Mutating a minibinder against an Albibacterium GNAT family acetyltransferase

The target was an acetyltransferase (GNAT) family protein from Albibacterium, possibly a single domain of it: MKIAFITADETLHLRSLQLRDGWELERCRFDSDEIEGAFHLAQINDDEVVCVLSLHPQGYEGLQGEGFQLRGMATHPHYYKKGLGKSLIEFAIQDLKSKGVDYIWCNARRNAYLFYEKMGFKYMSDEFEIPTAGPHRKMYLLLSV

The starting minibinder was: RPFTLEEFRALFRRYLDEKARAGRPPRLVAPGGRTMEEAKAAGRRSKDEEIRTLYYEFSRELWALRQALRRAR

This is the structural model for those sequences.
């Protein structure tokens, strides 16, 4: 099992499976997947992509400094509860800190609130609905503290 | 005709070094007369893991350099 940078295309299967209820792959793209500074990480097991996340250089207006949005976090069902998502985020945190990034933020799905809380993320909104994706809260992690 | 790993490595290193020195995007021509934007796209979308890793390391360093140059103004 290793962490590697992958293409935006290589994130789409897990996004479809875990986040978009099996939508066709092209519908699972984010508009910001290809902007400069965006990157995509995976846990790879024997050439199989088993956990993904993406980081986009898009700040949140209510936070100071340089921020990245964490999007598309998805783990293959056979690999749940193995710390793969935690390891990917920890890798991203260290990398972004080294680049002078001040925070990460996300729209966390309800079933992930505790996961992000345990990693030190704080809430910065009440719960809201994202059409086709369900209830979310905005959460953030300061990197410069 | 794809870029080789050595071509990407040399091109991206030169781009970063020249941008850092001059404080502005350098005007480089990639191997085979291709543009920097064509080289970036080829690296970003490469199926070769080493080339892809090299691109994303370059991309993050470039982003960081841009922020540093902006803050210095």
């Amino acid at each position: 099992m290793k962490i590697a940078f992958i293409t935006a295309d290589e994130t789409l299967h897990l996004r479809s499976l875990q986040l978009r209820d099996g939508w066709e792959l092209e519908r699972c793209r984010f508009d910001s997947d290809e902007i400069e500074g965006a990157f995509h990480l995976a846990q790879i097991n024997d050439d199989e992509v088993v956990c993904v996340l993406s980081l986009h250089p898009q700040g949140y207006e209510g936070l100071q400094g340089e921020g990245f949005q964490l999007r598309g976090m998805a783990t293959h069902p056979h690999y749940y509860k193995k710390g793969l998502g935690k390891s990917l985020i920890e890798f991203a945190i260290q990398d972004l800190k080294s680049k002078g990034v001040d925070y990460i933020w996300c729209n966390a799905r309800r079933n992930a609130y505790l996961f992000y809380e345990k990693m030190g993320f704080k809430y910065m909104s009440d719960e809201f609905e994202i059409p086709t994706a369900g209830p979310h809260r905005k959460m953030y992690l300061l990197l410069s503290v | 005709r794809p870029f080789t790993l050595e071509e990407f490595r040399a091109l991206f290193r030169r781009y970063l070094d020249e941008k850092a020195r001059a404080g502005r995007p350098p005007r480089l021509v990639a191997p085979g007369g291709r543009t920097m934007e064509e080289a970036k796209a080829a690296g970003r979308r490469s199926k070769d893991e080493e080339i892809r890793t090299l691109y994303y390391e370059f991309s993050r360093e470039l982003w960081a350099l841009r922020q540093a140059l902006r803050r210095a103004r």

Nothing here was measured, as all structures and outcomes are computational predictions.

1. Y56R/R60S/R70D/R71I scored far below the starting design. Originally, binder Y56 and R60 in helix 3 lay against target F5 and F39, while R60 and R71 formed salt bridges with target D95 and D102, respectively. The mutant could not be placed reliably, perhaps because it gave up both aromatic packing and complementary charge.

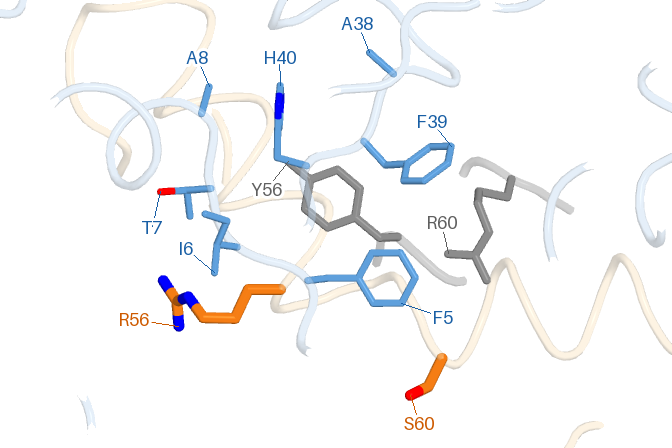
R60S and Y56R overlaid on the earlier pose near target F5 and F39, with old side chains gray, new ones orange and target residues blue. Throughout, dashed lines are the polar contacts of just the one model drawn; the text counts only contacts that most of the models share.

2. R44N/T53W/A64G/R71Y was predicted to destabilize the complex severely. The two arginines had paired with target E34 and D102, and binder T53 and A64 had touched target F5 and K99. No dependable binding mode emerged. Lost charge, extra bulk at 53 and a helix-weakening glycine could each have contributed.

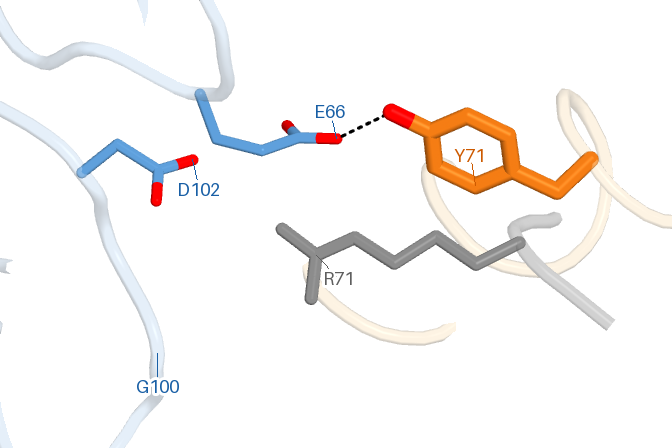
R71Y beside target E66, G100 and D102.

3. R27E/R45H/R66G/Q67R outperformed the start in silico and became the best design so far. Binder R67 kept the contact with target E66 and added a salt bridge to D102 and a hydrogen bond to the G100 backbone. In helix 2, H45 replaced a salt bridge to target E34 with a hydrogen bond and packing. Binder G66 lost the pairing with target E36, and loop position 27 stayed off the interface. The longer reach of R67 may have helped, but it was not tested alone.

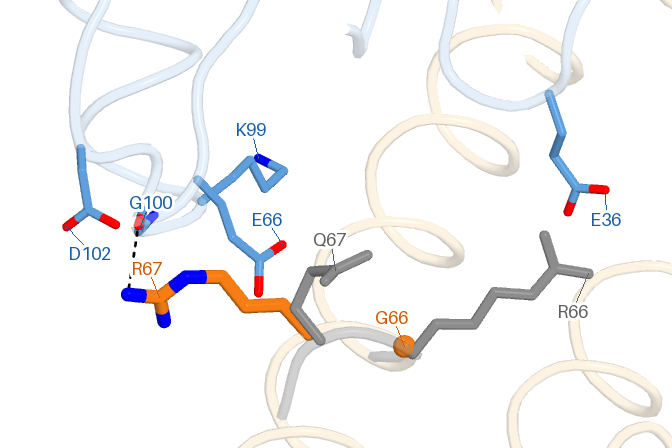
Q67R and R66G with target E36, E66, G100 and D102.

4. With Y56L/S59T/L62H/W63N, predicted affinity was much lower than for design 3. Binder W63 had rested among target E66, F68, K99 and V101, a surface too broad for a small, polar asparagine to cover. Binder Y56 had met target F5 and F39, S59 the G37 backbone, and L62 the nearby E36. With all four changed, the binder's placement became uncertain.

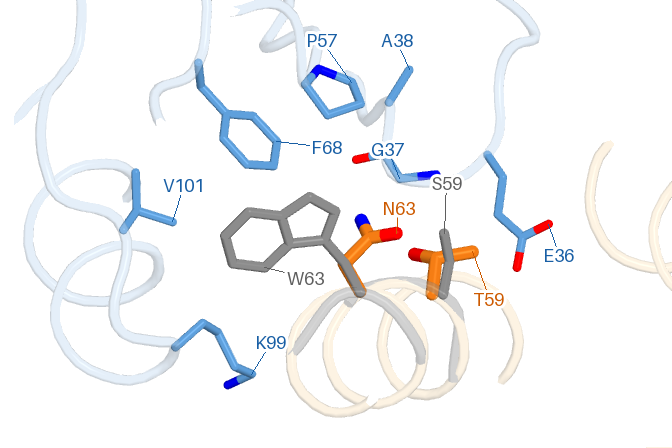
W63N and S59T overlaid on the earlier pose near target G37, F68, K99 and V101.

5. F3W scored below design 3. Neither residue at this binder loop position made a lasting target contact. Binder T53 picked up packing against target F5, but the contacts do not explain the decline.

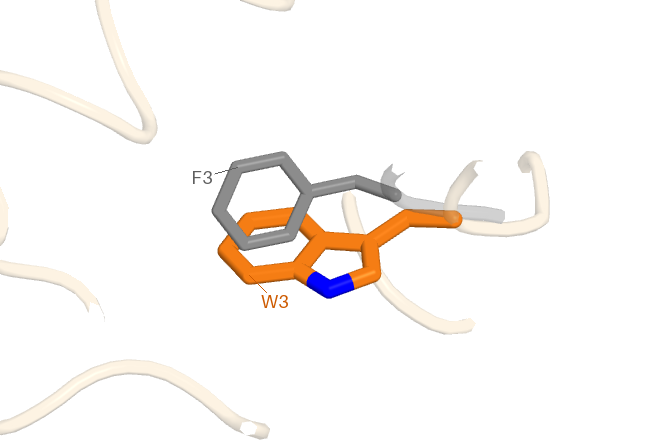
F3W, with no target residue close enough to draw.

6. H45Y was predicted to diminish binding sharply. The histidine had leaned on target E34 and hydrogen-bonded to it, whereas the mutant had no reliable placement. The longer tyrosine may not have fitted the same geometry.

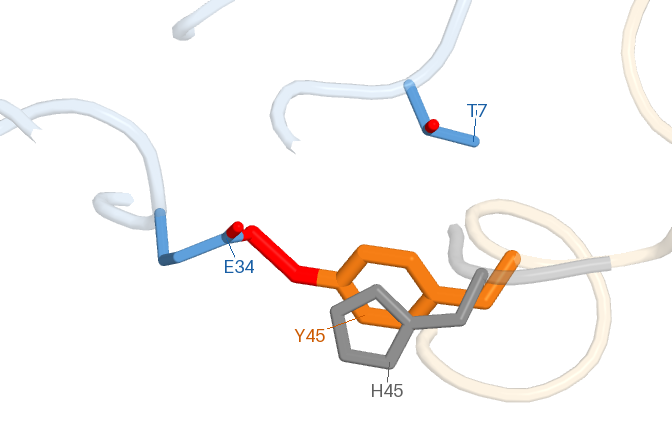
H45Y near target T7 and E34.

7. L5P/K19E/Y56V/G66R was predicted to boost binding and replaced design 3 as the best design so far. The binder shifted, with V56 lying against target F5, I6 and T7 where tyrosine had met F5 and F39. The restored R66 regained its salt bridge to target E36. Binder H45 switched its hydrogen bond from target E34 to D9, and binder K40 and E49 lost their bridges to target E36 and K2. Neither helix 1 mutation contacted the target. The compact valine plausibly let helix 3 settle differently, though its effect was not isolated.

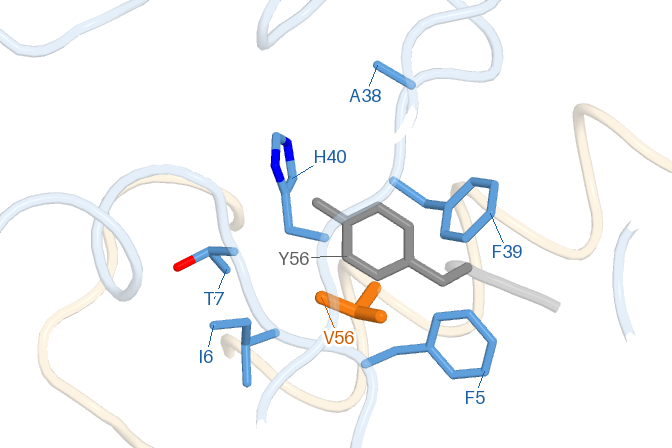
Y56V among target F5, I6, T7 and F39.

8. E50R scored above design 7 and was carried forward. This helix 3 position had no persistent target contact before or after, so contacts offer no explanation. One possibility is that added positive charge suited the largely acidic site from a distance.

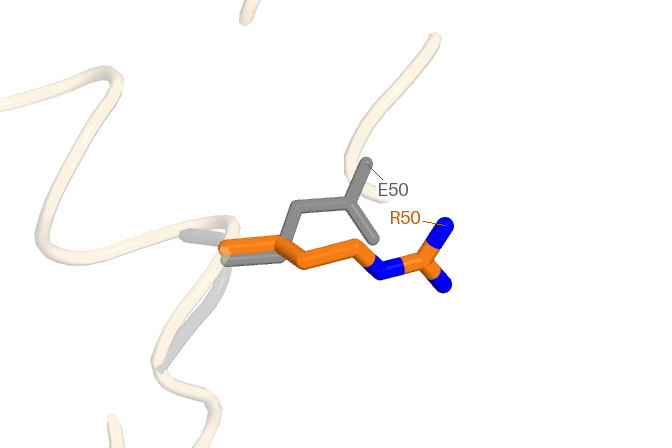
E50R, with no target residue within drawing range.

9. R44K/H45W/R60H/R71Q heavily underperformed design 8 in silico. Binder R60 had combined packing on target F5 and F39 with a bridge to D95, which a shorter, mostly neutral histidine would struggle to reproduce. The other replaced residues, R44, H45 and R71, had engaged target E34, D9 and E66, respectively. The new complex was too uncertain to interpret.

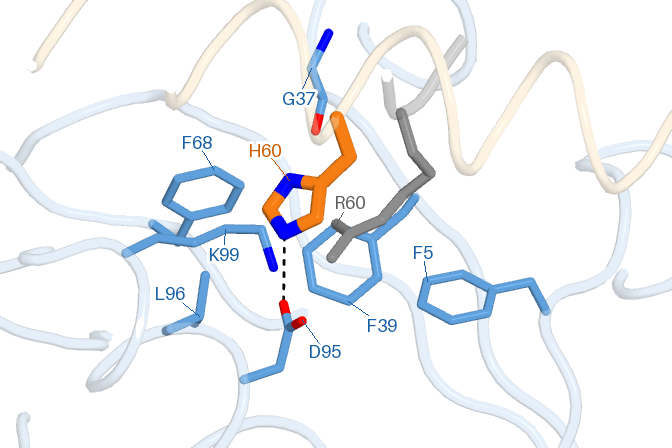
R60H near target F5, F39, D95 and K99.

10. Predicted affinity was far lower for V56M/R66K/R67Q/R70K. Binder R66 and R70 had both paired with target E36, and R67 with target E66. The mutant found no convincing position. Lysine keeps the charge but lacks arginine's forked hydrogen-bonding group, glutamine is neutral, and methionine may have crowded the valine's spot on target F5, I6 and T7.

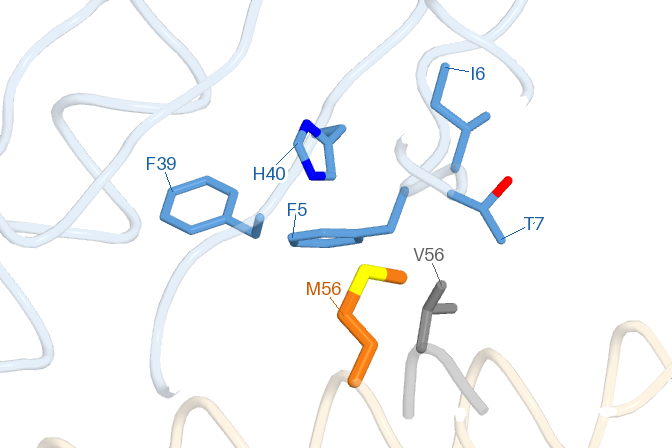
V56M beside target F5, I6 and T7.

11. R44N scored far below the best design so far. Arginine had lain against target E34, and asparagine hydrogen-bonded to it instead, while binder R67 gained packing on target K99. The new contacts apparently did not make up for the lost length or charge in helix 2.

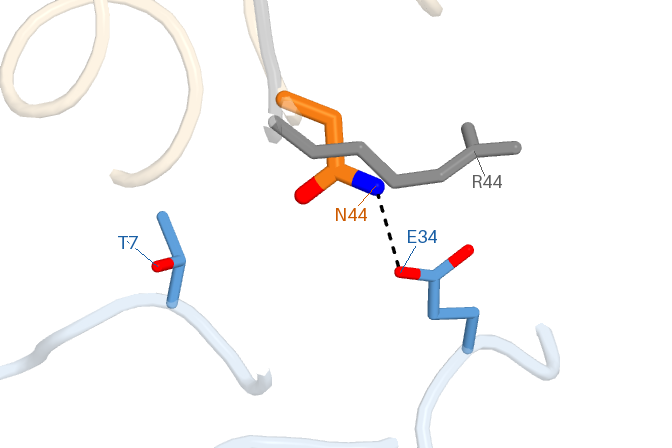
R44N with target T7 and E34.

12. R60N was predicted to destabilize the complex greatly. This single mutation left the binder without a trustworthy placement. Despite the like charge of target K99 nearby, arginine probably suited the position because its long side chain could cover target F5 and F39 while its charged tip reached D95.

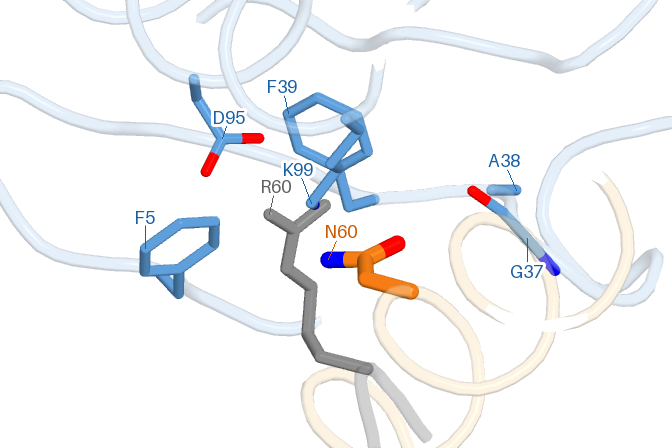
R60N among target F5, F39, D95 and K99.

13. R44M/R52N/Y55Q/V56I underperformed by a wide margin in silico. Binder R52 had lain along target T7 and formed a salt bridge with E10, R44 had touched target E34, and Y55 had only grazed it. No clear pose remained. Losing two positive charges is a plausible cause, so this says little about isoleucine at 56.

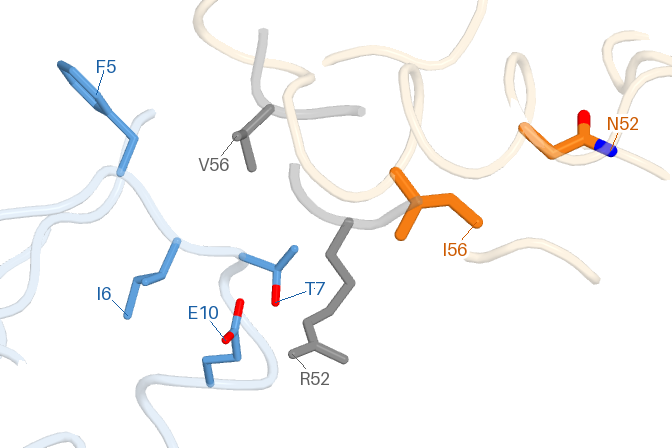
V56I and R52N overlaid on the earlier pose near target F5, I6, T7 and E10.

14. R44K/H45D/S59A/R70N was predicted to diminish binding substantially. Binder K44 gained a salt bridge to target E34, but D45 put a negative charge beside target D9, where histidine had made a hydrogen bond. Binder N70 lost the bridge to target E36, and A59 a faint contact with target A38. Repulsion and the lost pairing likely outweighed the gain.

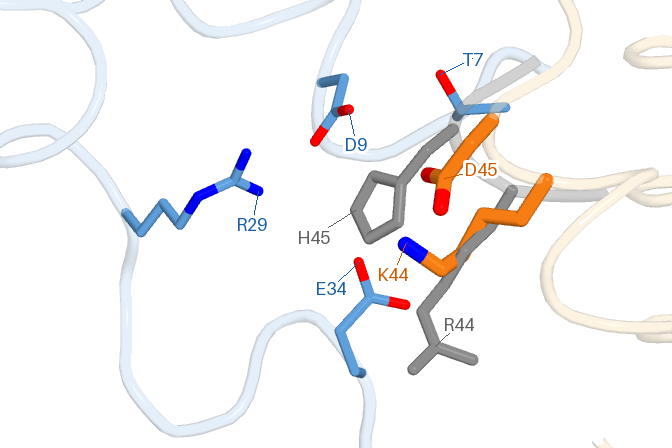
R44K and H45D with target D9, R29 and E34.

15. R9A/H45G/V56Y/E61T scored far below design 8. Tyrosine returned to target F5 and F39, and the binder shifted, recovering the early bridges from its K40 and E49 but losing the one from R52 to target E10. Binder G45 lost the bond to target D9 and only brushed T7, binder T61 skimmed target K99, and position 9 made no contact. This fits the idea that residue 56 steers the pose, although glycine in helix 2 may also have hurt.

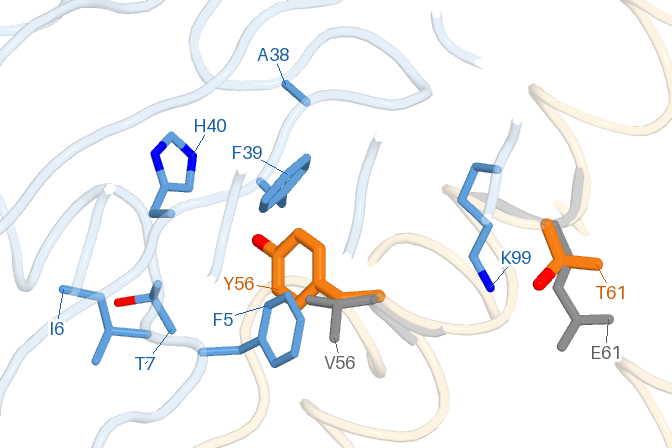
V56Y and E61T near target F5, F39 and K99, with the old binder overlaid on the new pose.

16. For R71V, predicted affinity was lower. Arginine near the end of helix 3 had paired with target E66, and valine made no lasting contact. The lost salt bridge probably explains the drop, which was smaller than for the single mutations at 44 and 60.

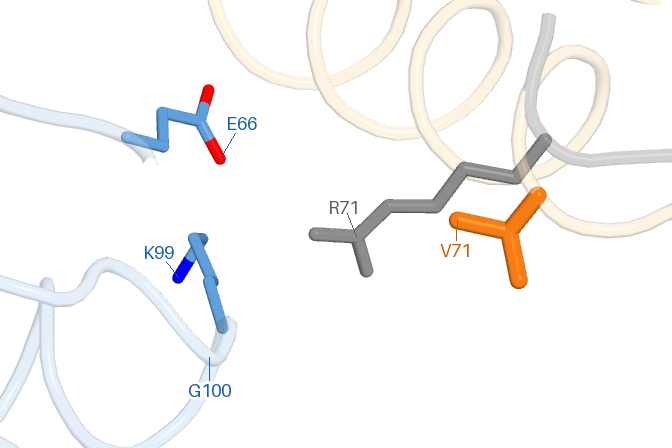
R71V near target E66, K99 and G100.

17. Y55Q/R67Q/R70M/R71Y was predicted to destabilize the complex strongly. It removed three arginines that had paired with target E66 or E36, including R67, which also bonded to the backbone of target K99. Binder Y55 had made only a marginal contact, so the missing charges seem the likelier reason that no pose could be trusted.

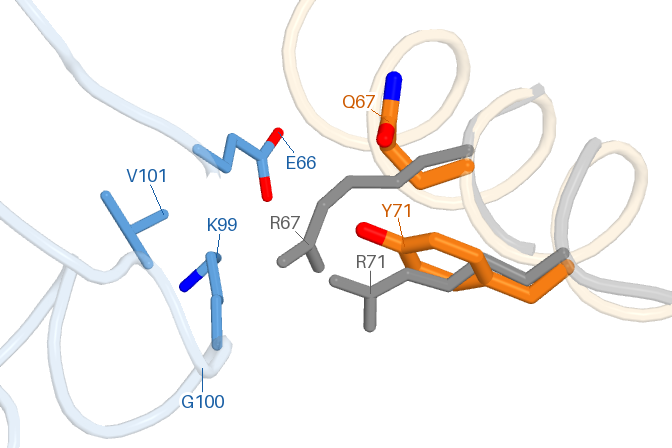
R67Q and R71Y overlaid on the earlier pose near target E66, K99 and G100.

18. In silico, H45D/Y55V/W63L/R66K greatly underperformed the best design so far. Binder W63 had spanned target E36, G37, F68 and K99, and leucine offers much less surface. Aspartate at 45 again risked repelling target D9, and lysine may have held target E36 less well. These are inferences, since the mutant's position was unresolved.

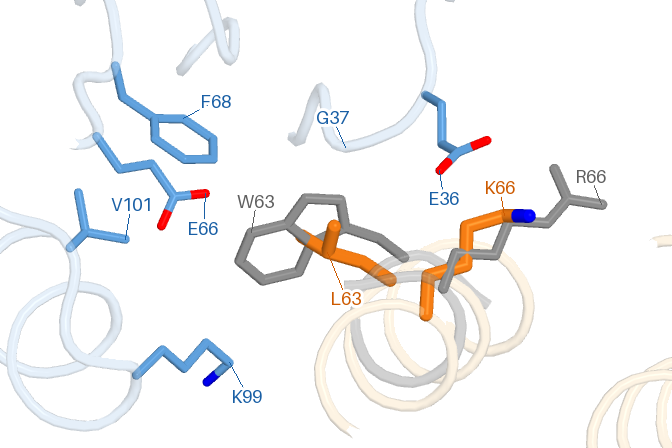
W63L and R66K overlaid on the earlier pose near target E36, G37, F68 and K99.

19. R44Q/R52Q/W63E/R67E scored far below design 8. It removed the tryptophan and the arginines facing target E34, E10 and E66, and gave no credible pose. The new glutamates would probably have been repelled by target E36 and E66.

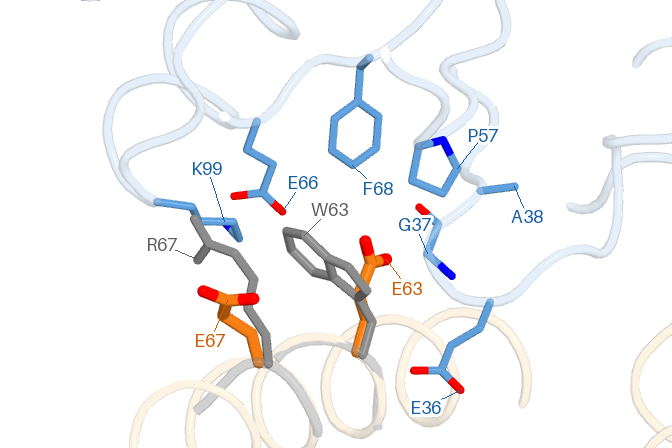
W63E and R67E overlaid on the earlier pose near target E36, E66, F68 and K99.

Design 8 was the best overall, with a confidently modelled interface and much higher predicted affinity than the start. Its net mutations were L5P/K19E/R27E/R45H/E50R/Y56V/Q67R, giving: RPFTPEEFRALFRRYLDEEARAGRPPELVAPGGRTMEEAKAAGRHSKDERIRTLYVEFSRELWALRRALRRAR

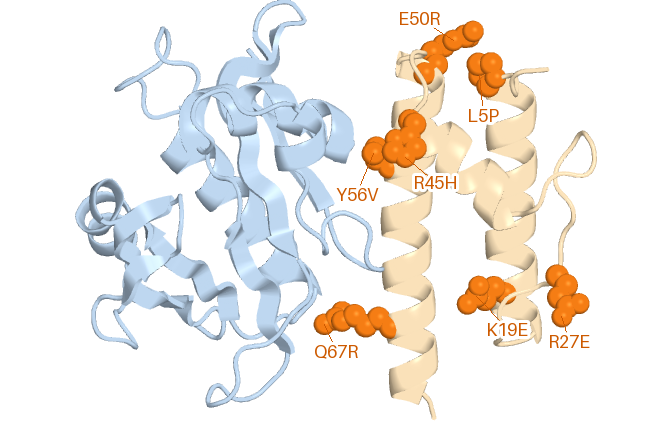
The final complex, with the target pale blue, the binder pale orange and side chains that differ from the start as orange spheres.

The predictions favor a binder helix with a hydrophobic center and positive charge around it. In the center, they favor a compact valine at 56 against target F5, I6 and T7, an arginine at 60 spanning target F5, F39 and D95, and a broad tryptophan at 63 over target G37, F68 and K99. Around these, they favor arginines at 52 for target E10, at 66 and 70 for target E36, and at 67 and 71 for target E66, plus one at 50 with no direct contact. Helix 2 adds R44 against target E34 and H45 bonded to target D9. Single mutations support the choices at 44, 45, 50, 60 and 71, while the rest depend on combined mutations and modelled contacts.

The predictions disfavor acidic residues at binder positions 45, 63 or 67, neutral replacements for the interface arginines, bulkier residues at 45 or 56, and smaller ones at 60 or 63.